Client: An arginine projects from a helix at this site on SsrA-binding protein from the PVC group, beside a stretch of exposed strand. What does a minibinder need to fit there?

The target is: MEKILTENRKAFHDYHILDRFEAGIELKGTEVKSCRARTISLNDAYAKTEDYELFLYNSHIAVYEHGNIYNHEPLRKRKLLLHKREIRKLIQATREKGNTIIPLKFYLKNGMVKVEIAIAKGKTHGDKRETLKRKQSDMEMKRAISSRK

The starting binder is: GKKVEPTPEFLKFLKERGLTVEVELDEKDGYNVVLVRNPDGRVLLAAIIEPGDDPEQKQKDLIEWLKSLEQ

This is the structural model for those sequences.
Amino acid sequence: MEKILTENRKAFHDYHILDRFEAGIELKGTEVKSCRARTISLNDAYAKTEDYELFLYNSHIAVYEHGNIYNHEPLRKRKLLLHKREIRKLIQATREKGNTIIPLKFYLKNGMVKVEIAIAKGKTHGDKRETLKRKQSDMEMKRAISSRK
Amino acid sequence: GKKVEPTPEFLKFLKERGLTVEVELDEKDGYNVVLVRNPDGRVLLAAIIEPGDDPEQKQKDLIEWLKSLEQ
């Protein structure tokens, strides 16, 4: 059973989601405890491929309140765990202009912290304007139909 | 909850790969944290076992996850 820890709600407003992957994540013991407590922020998080590995940047995992001197640095980069074939797909996808890799959510699956990541393309100013045009056009068509006798 | 003991199956799996395991009971909330370490001492995987979980099944799930990454 999956238990959602946090979601990157801003991502769906800012990006077209092209493909999704389930990744593991290398965490310190104090980070796992903070994740269980849901003290995670993904607002500015992104992932990058480096030397055929994948790293998550700007994911904020709060210091664990009861941790001692062995607590973690909240914004440290973290290695994501994926099959090699998935990493190759991500490398190829990021070569395309406008593509990036973003986290969509953190969740618990079988006791392990998992990250859903996505290949994503930023929405343009025109994409938002076209959505508004379609909504207005639909309203105008409904009015025209209603006035027809 | 009570401290979870690594199963013989889990220990054998880890030893074959040069990995070690530490289990920490969180006394405040009663869950266990399972820490699997690389030979260099870095934590490769950390997992939660809740008081209501089947700890043997959770360890089998960890084995299967780690095996899946070898492909």
């Amino acid at each position: 059973m999956e238990k959602i820890l946090t979601e990157n709600r801003k991502a769906f407003h800012d990006y077209h989601i092209l493909d999704r992957f389930e990744a593991g994540i290398e965490l310190k013991g104090t980070e796992v405890k903070s994740c269980r407590a849901r003290t995670i922020s993904l607002n500015d998080a992104y992932a990058k491929t480096e030397d055929y590995e994948l790293f998550l940047y700007n994911s904020h995992i709060a210091v664990y309140e009861h941790g001692n001197i062995y607590n973690h640095e909240p914004l440290r980069k973290r290695k994501l765990l994926l099959h090699k074939r998935e990493i190759r797909k991500l490398i190829q996808a990021t070569r395309e202009k406008g593509n990036t890799i973003i986290p969509l959510k953190f969740y618990l699956k079988n006791g392990m912290v998992k990250v859903e990541i996505a290949i994503a393309k930023g929405k343009t100013h025109g994409d938002k304007r076209e959505t508004l045009k379609r909504k207005q056009s639909d309203m105008e068509m409904k009015r025209a139909i209603s006035s027809r006798k | 909850g009570k401290k979870v003991e690594p199963t013989p199956e889990f220990l054998k799996f880890l030893k074959e790969r040069g990995l070690t395991v530490e289990v920490e009971l969180d006394e405040k909330d009663g869950y266990n944290v399972v820490l699997v370490r690389n030979p260099d001492g870095r934590v490769l995987l950390a997992a939660i076992i809740e008081p209501g979980d089947d700890p043997e099944q959770k360890q089998k799930d960890l084995i299967e996850w780690l095996k899946s990454l070898e492909q």

Consultant: Every structure and binding outcome here is a computed prediction, with nothing measured. That arginine is target Arg36. Together with target Lys33, it meets the binder's acidic side chains and Tyr31. The binder's third strand runs past target Gly111, and its second helix covers target Met112.

Client: Would I48W likely compromise the binder's hold on the target?

Consultant: Yes, likely compromising it severely. Binder Ile48, in the third strand, fits against target Val32, Arg36 and Gly111. Tryptophan keeps the backbone hydrogen bond to Gly111 and reaches target Leu108 and Val113, but salt bridges to target Lys33 and a hydrogen bond to His66 disappear. Its bulk may shift the binder.

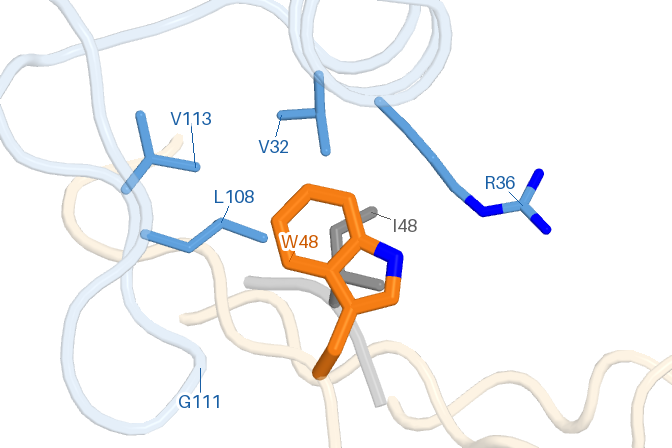
I48W, with the old side chain gray, the new one orange, and target Val32, Arg36, Leu108, Gly111 and Val113 blue. Dashes in these pictures mark polar contacts in a single prediction; the discussion ignores those that don't recur across predictions.

Client: Can the V43T variant out-bind the running best, still the starting design?

Consultant: No, it is predicted to tie. Either loop residue only grazes target Glu26 and Leu27, so adding a hydroxyl probably matters little.

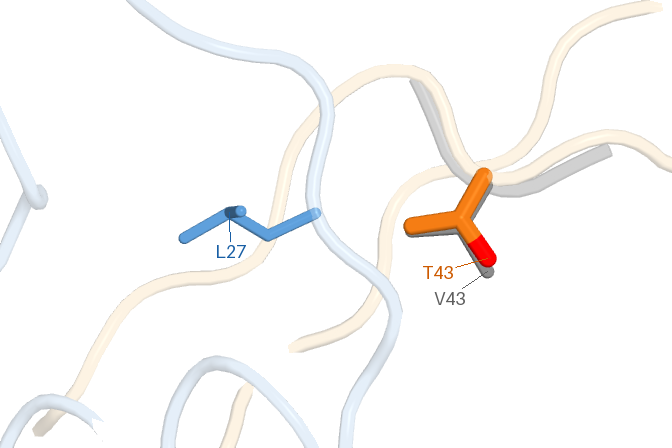
V43T beside target Leu27.

Client: Is this binder improved by L44N with E50Y?

Consultant: It appears not; predicted binding worsens sharply. Binder Leu44 is a peripheral strand residue, while Glu50, in a loop, makes a salt bridge to target Arg36 that tyrosine cannot replace. That may matter, but the variant has no reliable placement, and neither mutation is isolated.

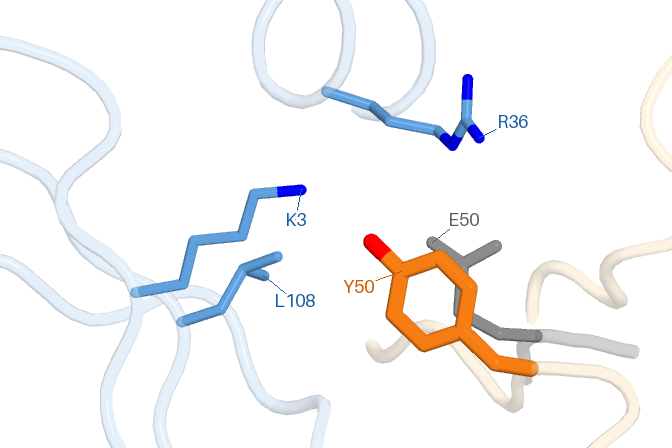
E50Y with target Lys3, Arg36 and Leu108.

Client: True or false: compared with the running best, V33L with L62M changes binding very little.

Consultant: True, as modelled. In the binder's second strand, Leu33 keeps valine's contact with target Lys33 and adds Gly29 and Val32. In the helix, Met62 rests on target Met112 as leucine does. Binder Asp26 and Tyr31 lose interactions with target Lys33, perhaps cancelling the gains.

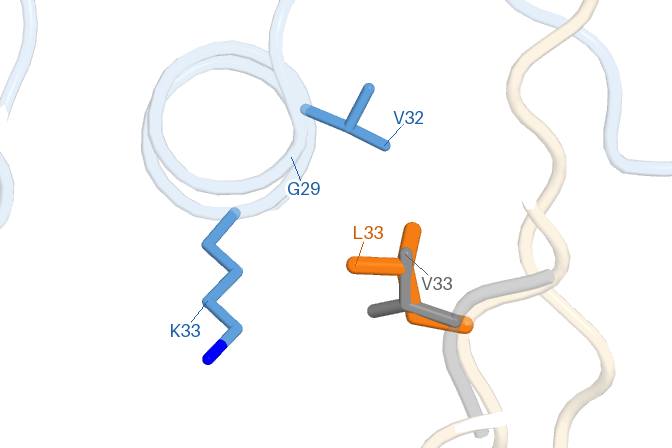
V33L with target Gly29, Val32 and Lys33.

Client: Does Y31L with R42K render the binder less effective?

Consultant: Yes, far less effective in the prediction. Binder Tyr31, in the second strand, lies against target Lys33 and Arg36, whereas loop residue Arg42 hardly reaches target Glu26. Losing the ring is a plausible cause, though the new contacts are too uncertain to tell.

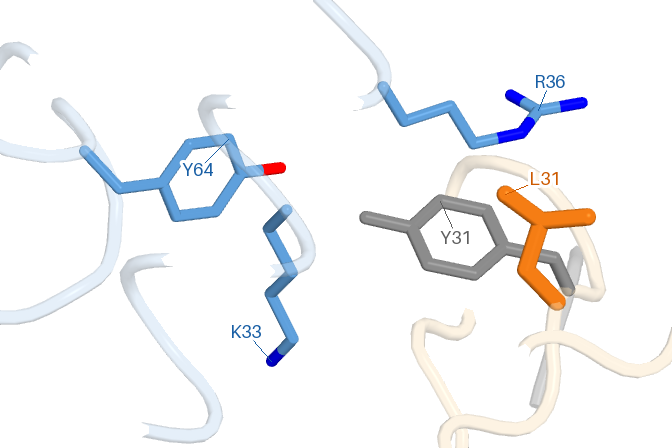
Y31L with target Lys33, Arg36 and Tyr64.

Client: Would A47S together with I48W likely compromise the hold?

Consultant: Yes, a large loss is expected. Binder Ala47 only brushes target Gly111 and Met112, and the pair yields no dependable pose. Tryptophan alone is already damaging, and serine evidently fails to rescue it.

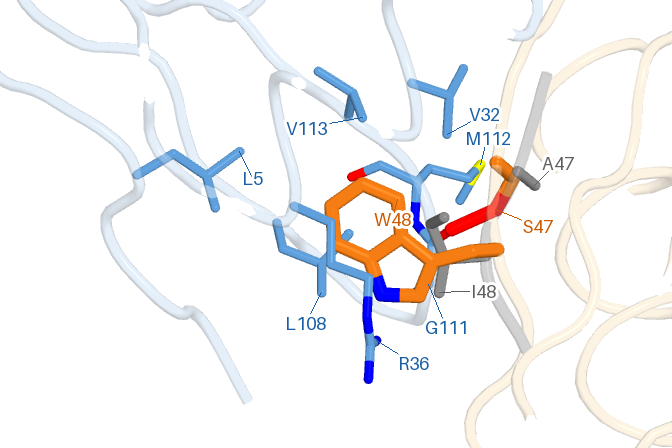
I48W and A47S amid target Val32, Arg36, Leu108, Gly111 and Met112.

Client: Can the variant with D26V and V33Y out-bind the running best?

Consultant: No, it is predicted to fall far short. Binder Asp26, in the first strand, pairs with target Lys33 and hydrogen-bonds to target Tyr64; valine's side chain can do neither. Tyrosine might also crowd that lysine, but without a trustworthy pose the cause stays open.

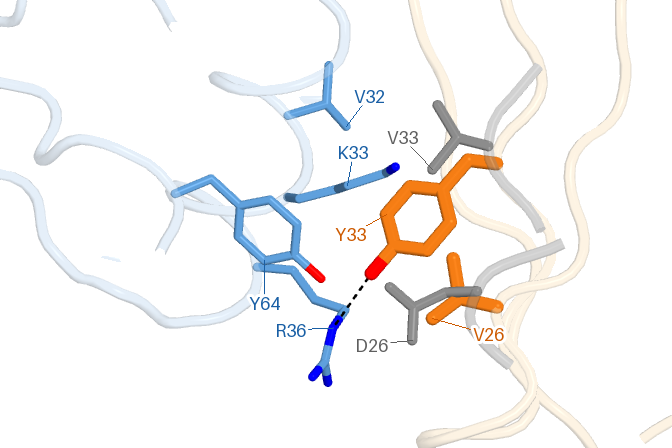
V33Y and D26V with target Val32, Lys33, Arg36 and Tyr64.

Client: Is this binder improved by D61Y with W65D?

Consultant: It appears so; predicted binding improves, and this becomes the running best. Both positions lie in the binder's second helix. Tyr61 touches target Asn110, as aspartate does. Binder Trp65 covers target Gly24, Leu81, Met112 and Lys114; Asp65 keeps the Met112 contact and forms a salt bridge with Lys114. Charge pairing may outweigh the lost packing, although this round cannot separate the mutations.

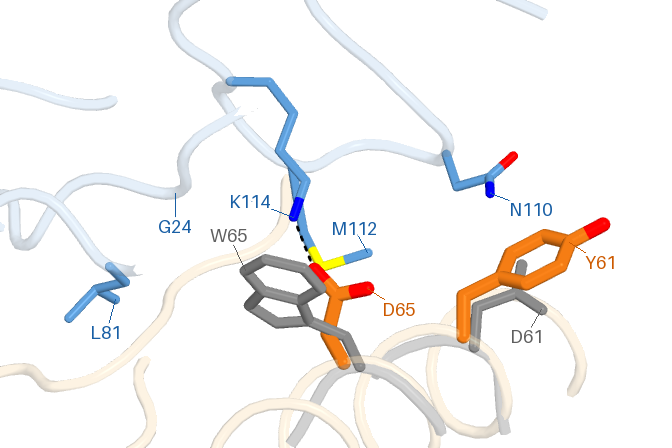
W65D and D61Y with target Gly24, Leu81, Asn110, Met112 and Lys114.

Client: True or false: added to that new running best, L44K with K58M changes binding very little.

Consultant: True, by the prediction. Binder position 44 stays at the fringe, and helix position 58 leans on target Asn110 with either side chain, suggesting its charge is dispensable.

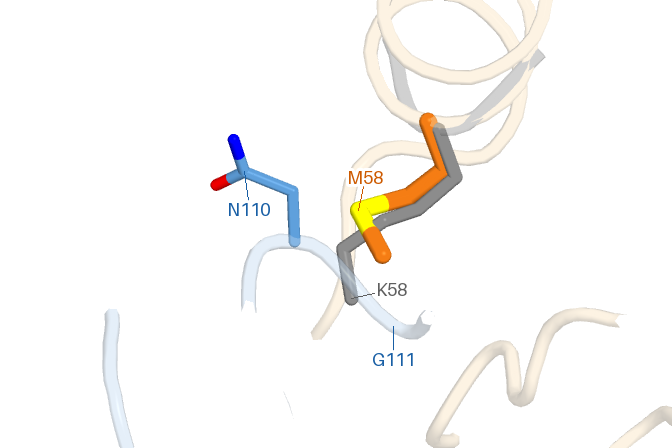
K58M beside target Asn110 and Gly111.

Client: Does L44K alone render the binder less effective?

Consultant: No; it is modelled as equally effective. Like leucine, lysine only skims target Glu26 and Leu81, forming no salt bridge despite the nearby acid.

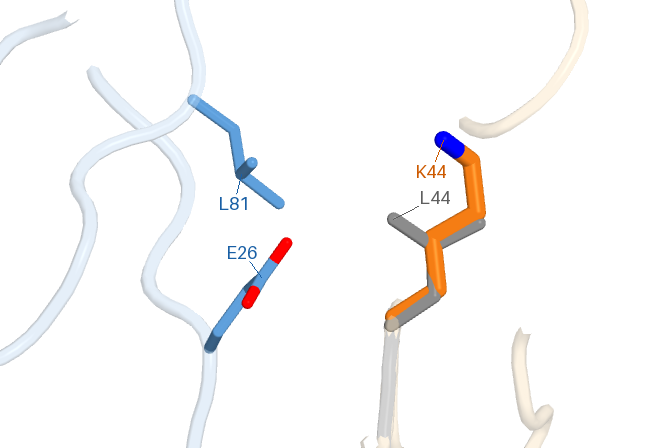
L44K with target Glu26 and Leu81.

Client: Would L44R with Y61S likely compromise the hold?

Consultant: Unlikely; the predicted hold stays about the same. Binder Arg44 remains marginal, and Ser61 largely withdraws from target Asn110, while binder Arg42, Val43 and Ala46 gain contacts around target Glu26 and Leu27. Either the tyrosine contributes little or those gains compensate.

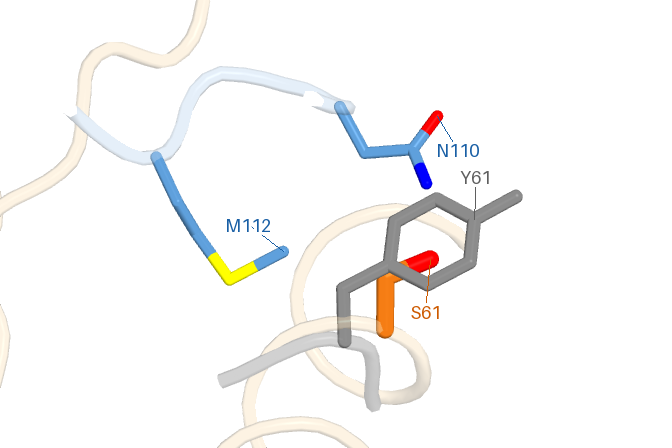
Y61S near target Asn110 and Met112.

Client: Can the N38Y variant out-bind the running best?

Consultant: No, it ties in the prediction. Binder Asn38, in a loop, has no lasting target contact. Tyrosine lies against target Glu26 and hydrogen-bonds to it, so the contacts don't explain the lack of gain.

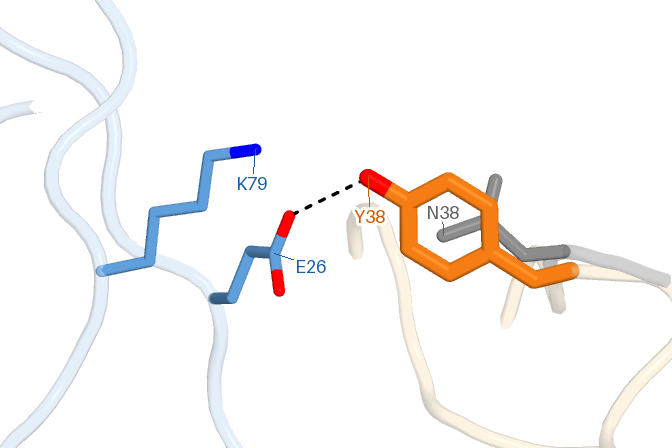
N38Y with target Glu26 and Lys79.

Client: Is this binder improved by Y31D with S68Q?

Consultant: It appears not; computed binding worsens greatly. Binder Asp31 replaces the ring's packing with salt bridges to target Lys33 and Arg36. Binder Asp29 also gains a bridge to that lysine, while Glu24 loses its own. Helix position 68 keeps its backbone hydrogen bond to target His83. Extra charge may be a poor substitute for aromatic packing, though S68Q could contribute.

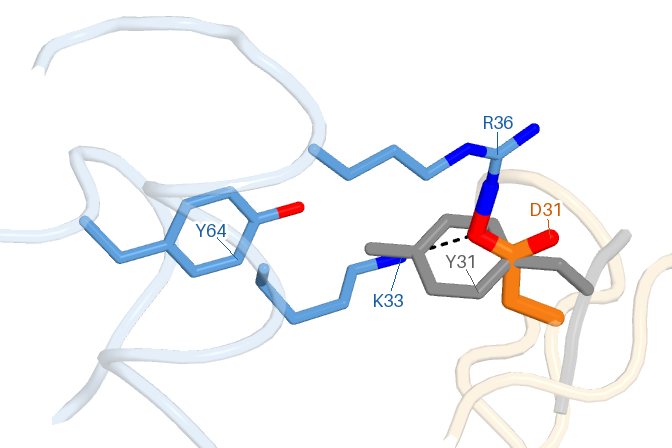
Y31D with target Lys33, Arg36 and Tyr64.

Client: True or false: D29T with D65S changes binding very little.

Consultant: False; predicted binding deteriorates badly. The pair removes the charges that link binder loop residue Asp29 to target Arg36 and binder Asp65 to target Lys114. No credible pose emerges, and either loss could be responsible.

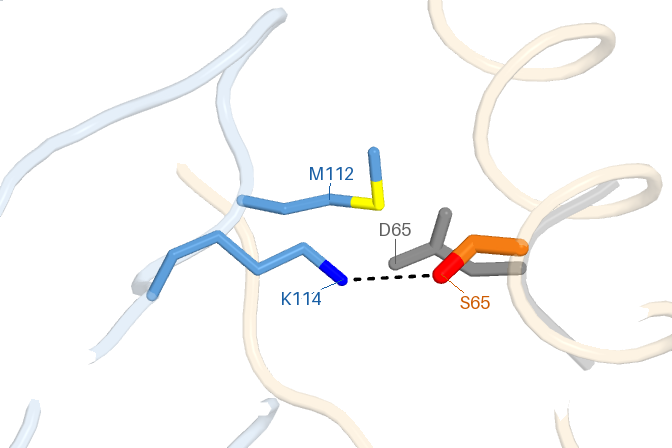
D65S beside target Met112 and Lys114.

Client: Does Y31Q with Y61H render the binder less effective?

Consultant: Yes, it is expected to be much less effective. Its new contacts are unresolved. Since binder position 61 tolerates serine in an earlier pair, suspicion falls on removing the Tyr31 ring from target Lys33 and Arg36.

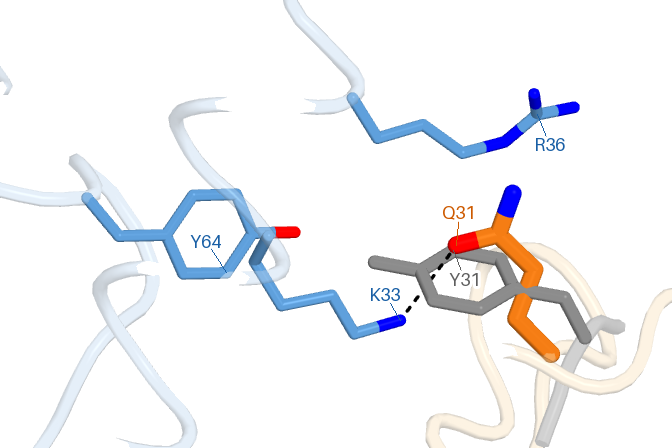
Y31Q with target Lys33, Arg36 and Tyr64.

Client: Would D29E likely compromise the hold?

Consultant: Unlikely; the modelled hold barely changes. Both acids pair with target Arg36, so the binder loop seems to accommodate the extra length.

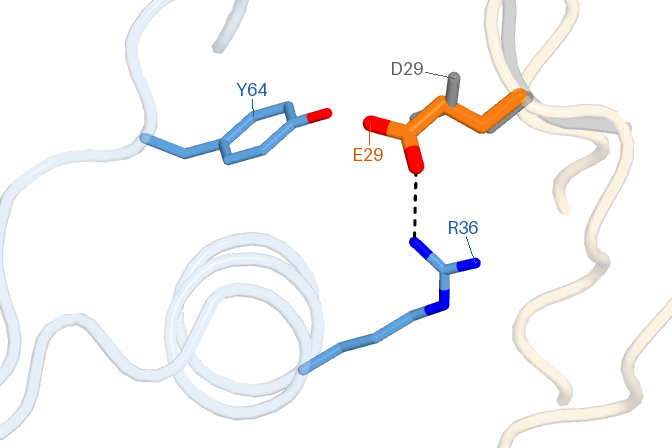
D29E near target Arg36 and Tyr64.

Client: Can the variant with V43M and A47N out-bind the running best?

Consultant: No, its predicted binding falls far short. Binder Val43 and Ala47 make only glancing contacts, and the variant cannot be placed reliably, leaving the loss unexplained. Asparagine might be too large where the third strand approaches target Gly111 and Met112.

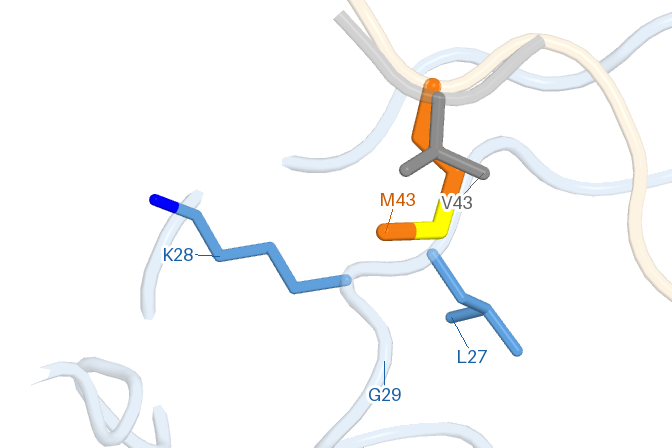
V43M, laid onto the earlier design's pose, with target Leu27, Lys28 and Gly29.

Client: Is this binder improved by L62F?

Consultant: It appears so; predicted binding strengthens, making this the running best. Like leucine, binder Phe62 sits against target Met112, and aromatic rings often pair well with methionine's sulfur. Binder Asp26 also gains packing against target Lys33, and binder Arg42 and Val43 against target Glu26, suggesting a closer overall fit.

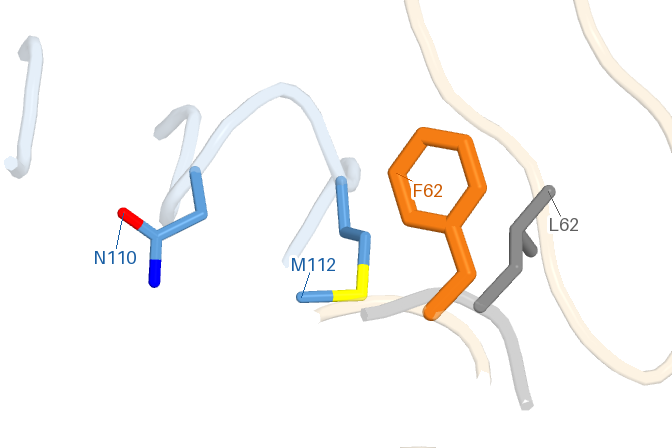
L62F with target Asn110 and Met112.

Client: Which design is best overall?

Consultant: The one carrying D61Y, L62F and W65D, which is predicted to bind far better than the start and has a confidently modelled interface.

Its sequence is: GKKVEPTPEFLKFLKERGLTVEVELDEKDGYNVVLVRNPDGRVLLAAIIEPGDDPEQKQKYFIEDLKSLEQ

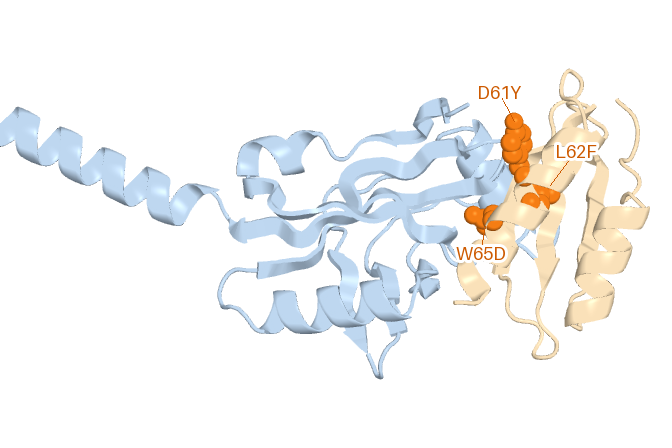
The whole final complex, with the target pale blue, the binder pale orange, and the D61Y, L62F and W65D side chains as orange spheres.

Client: So what does this target want from a binder?

Consultant: The predictions favor a strand that pairs with the target's backbone, binder Ala46 with target Val113 and binder Ile48 with target Gly111. Around target Lys33 and Arg36, they favor acids at binder positions 24, 26, 29 and 50, with the Tyr31 ring lying against both basic side chains. On the binder's helix, they favor phenylalanine at 62 over target Met112 and an acid at 65 facing target Lys114, though that acid's benefit is seen only alongside Tyr61.

They argue against tryptophan at binder position 48 and, on the evidence of paired mutations, against replacing Tyr31, removing the salt-bridging acids or enlarging Ala47. Single changes at the binder's fringe, at positions 38, 43 and 44, bring no predicted gain.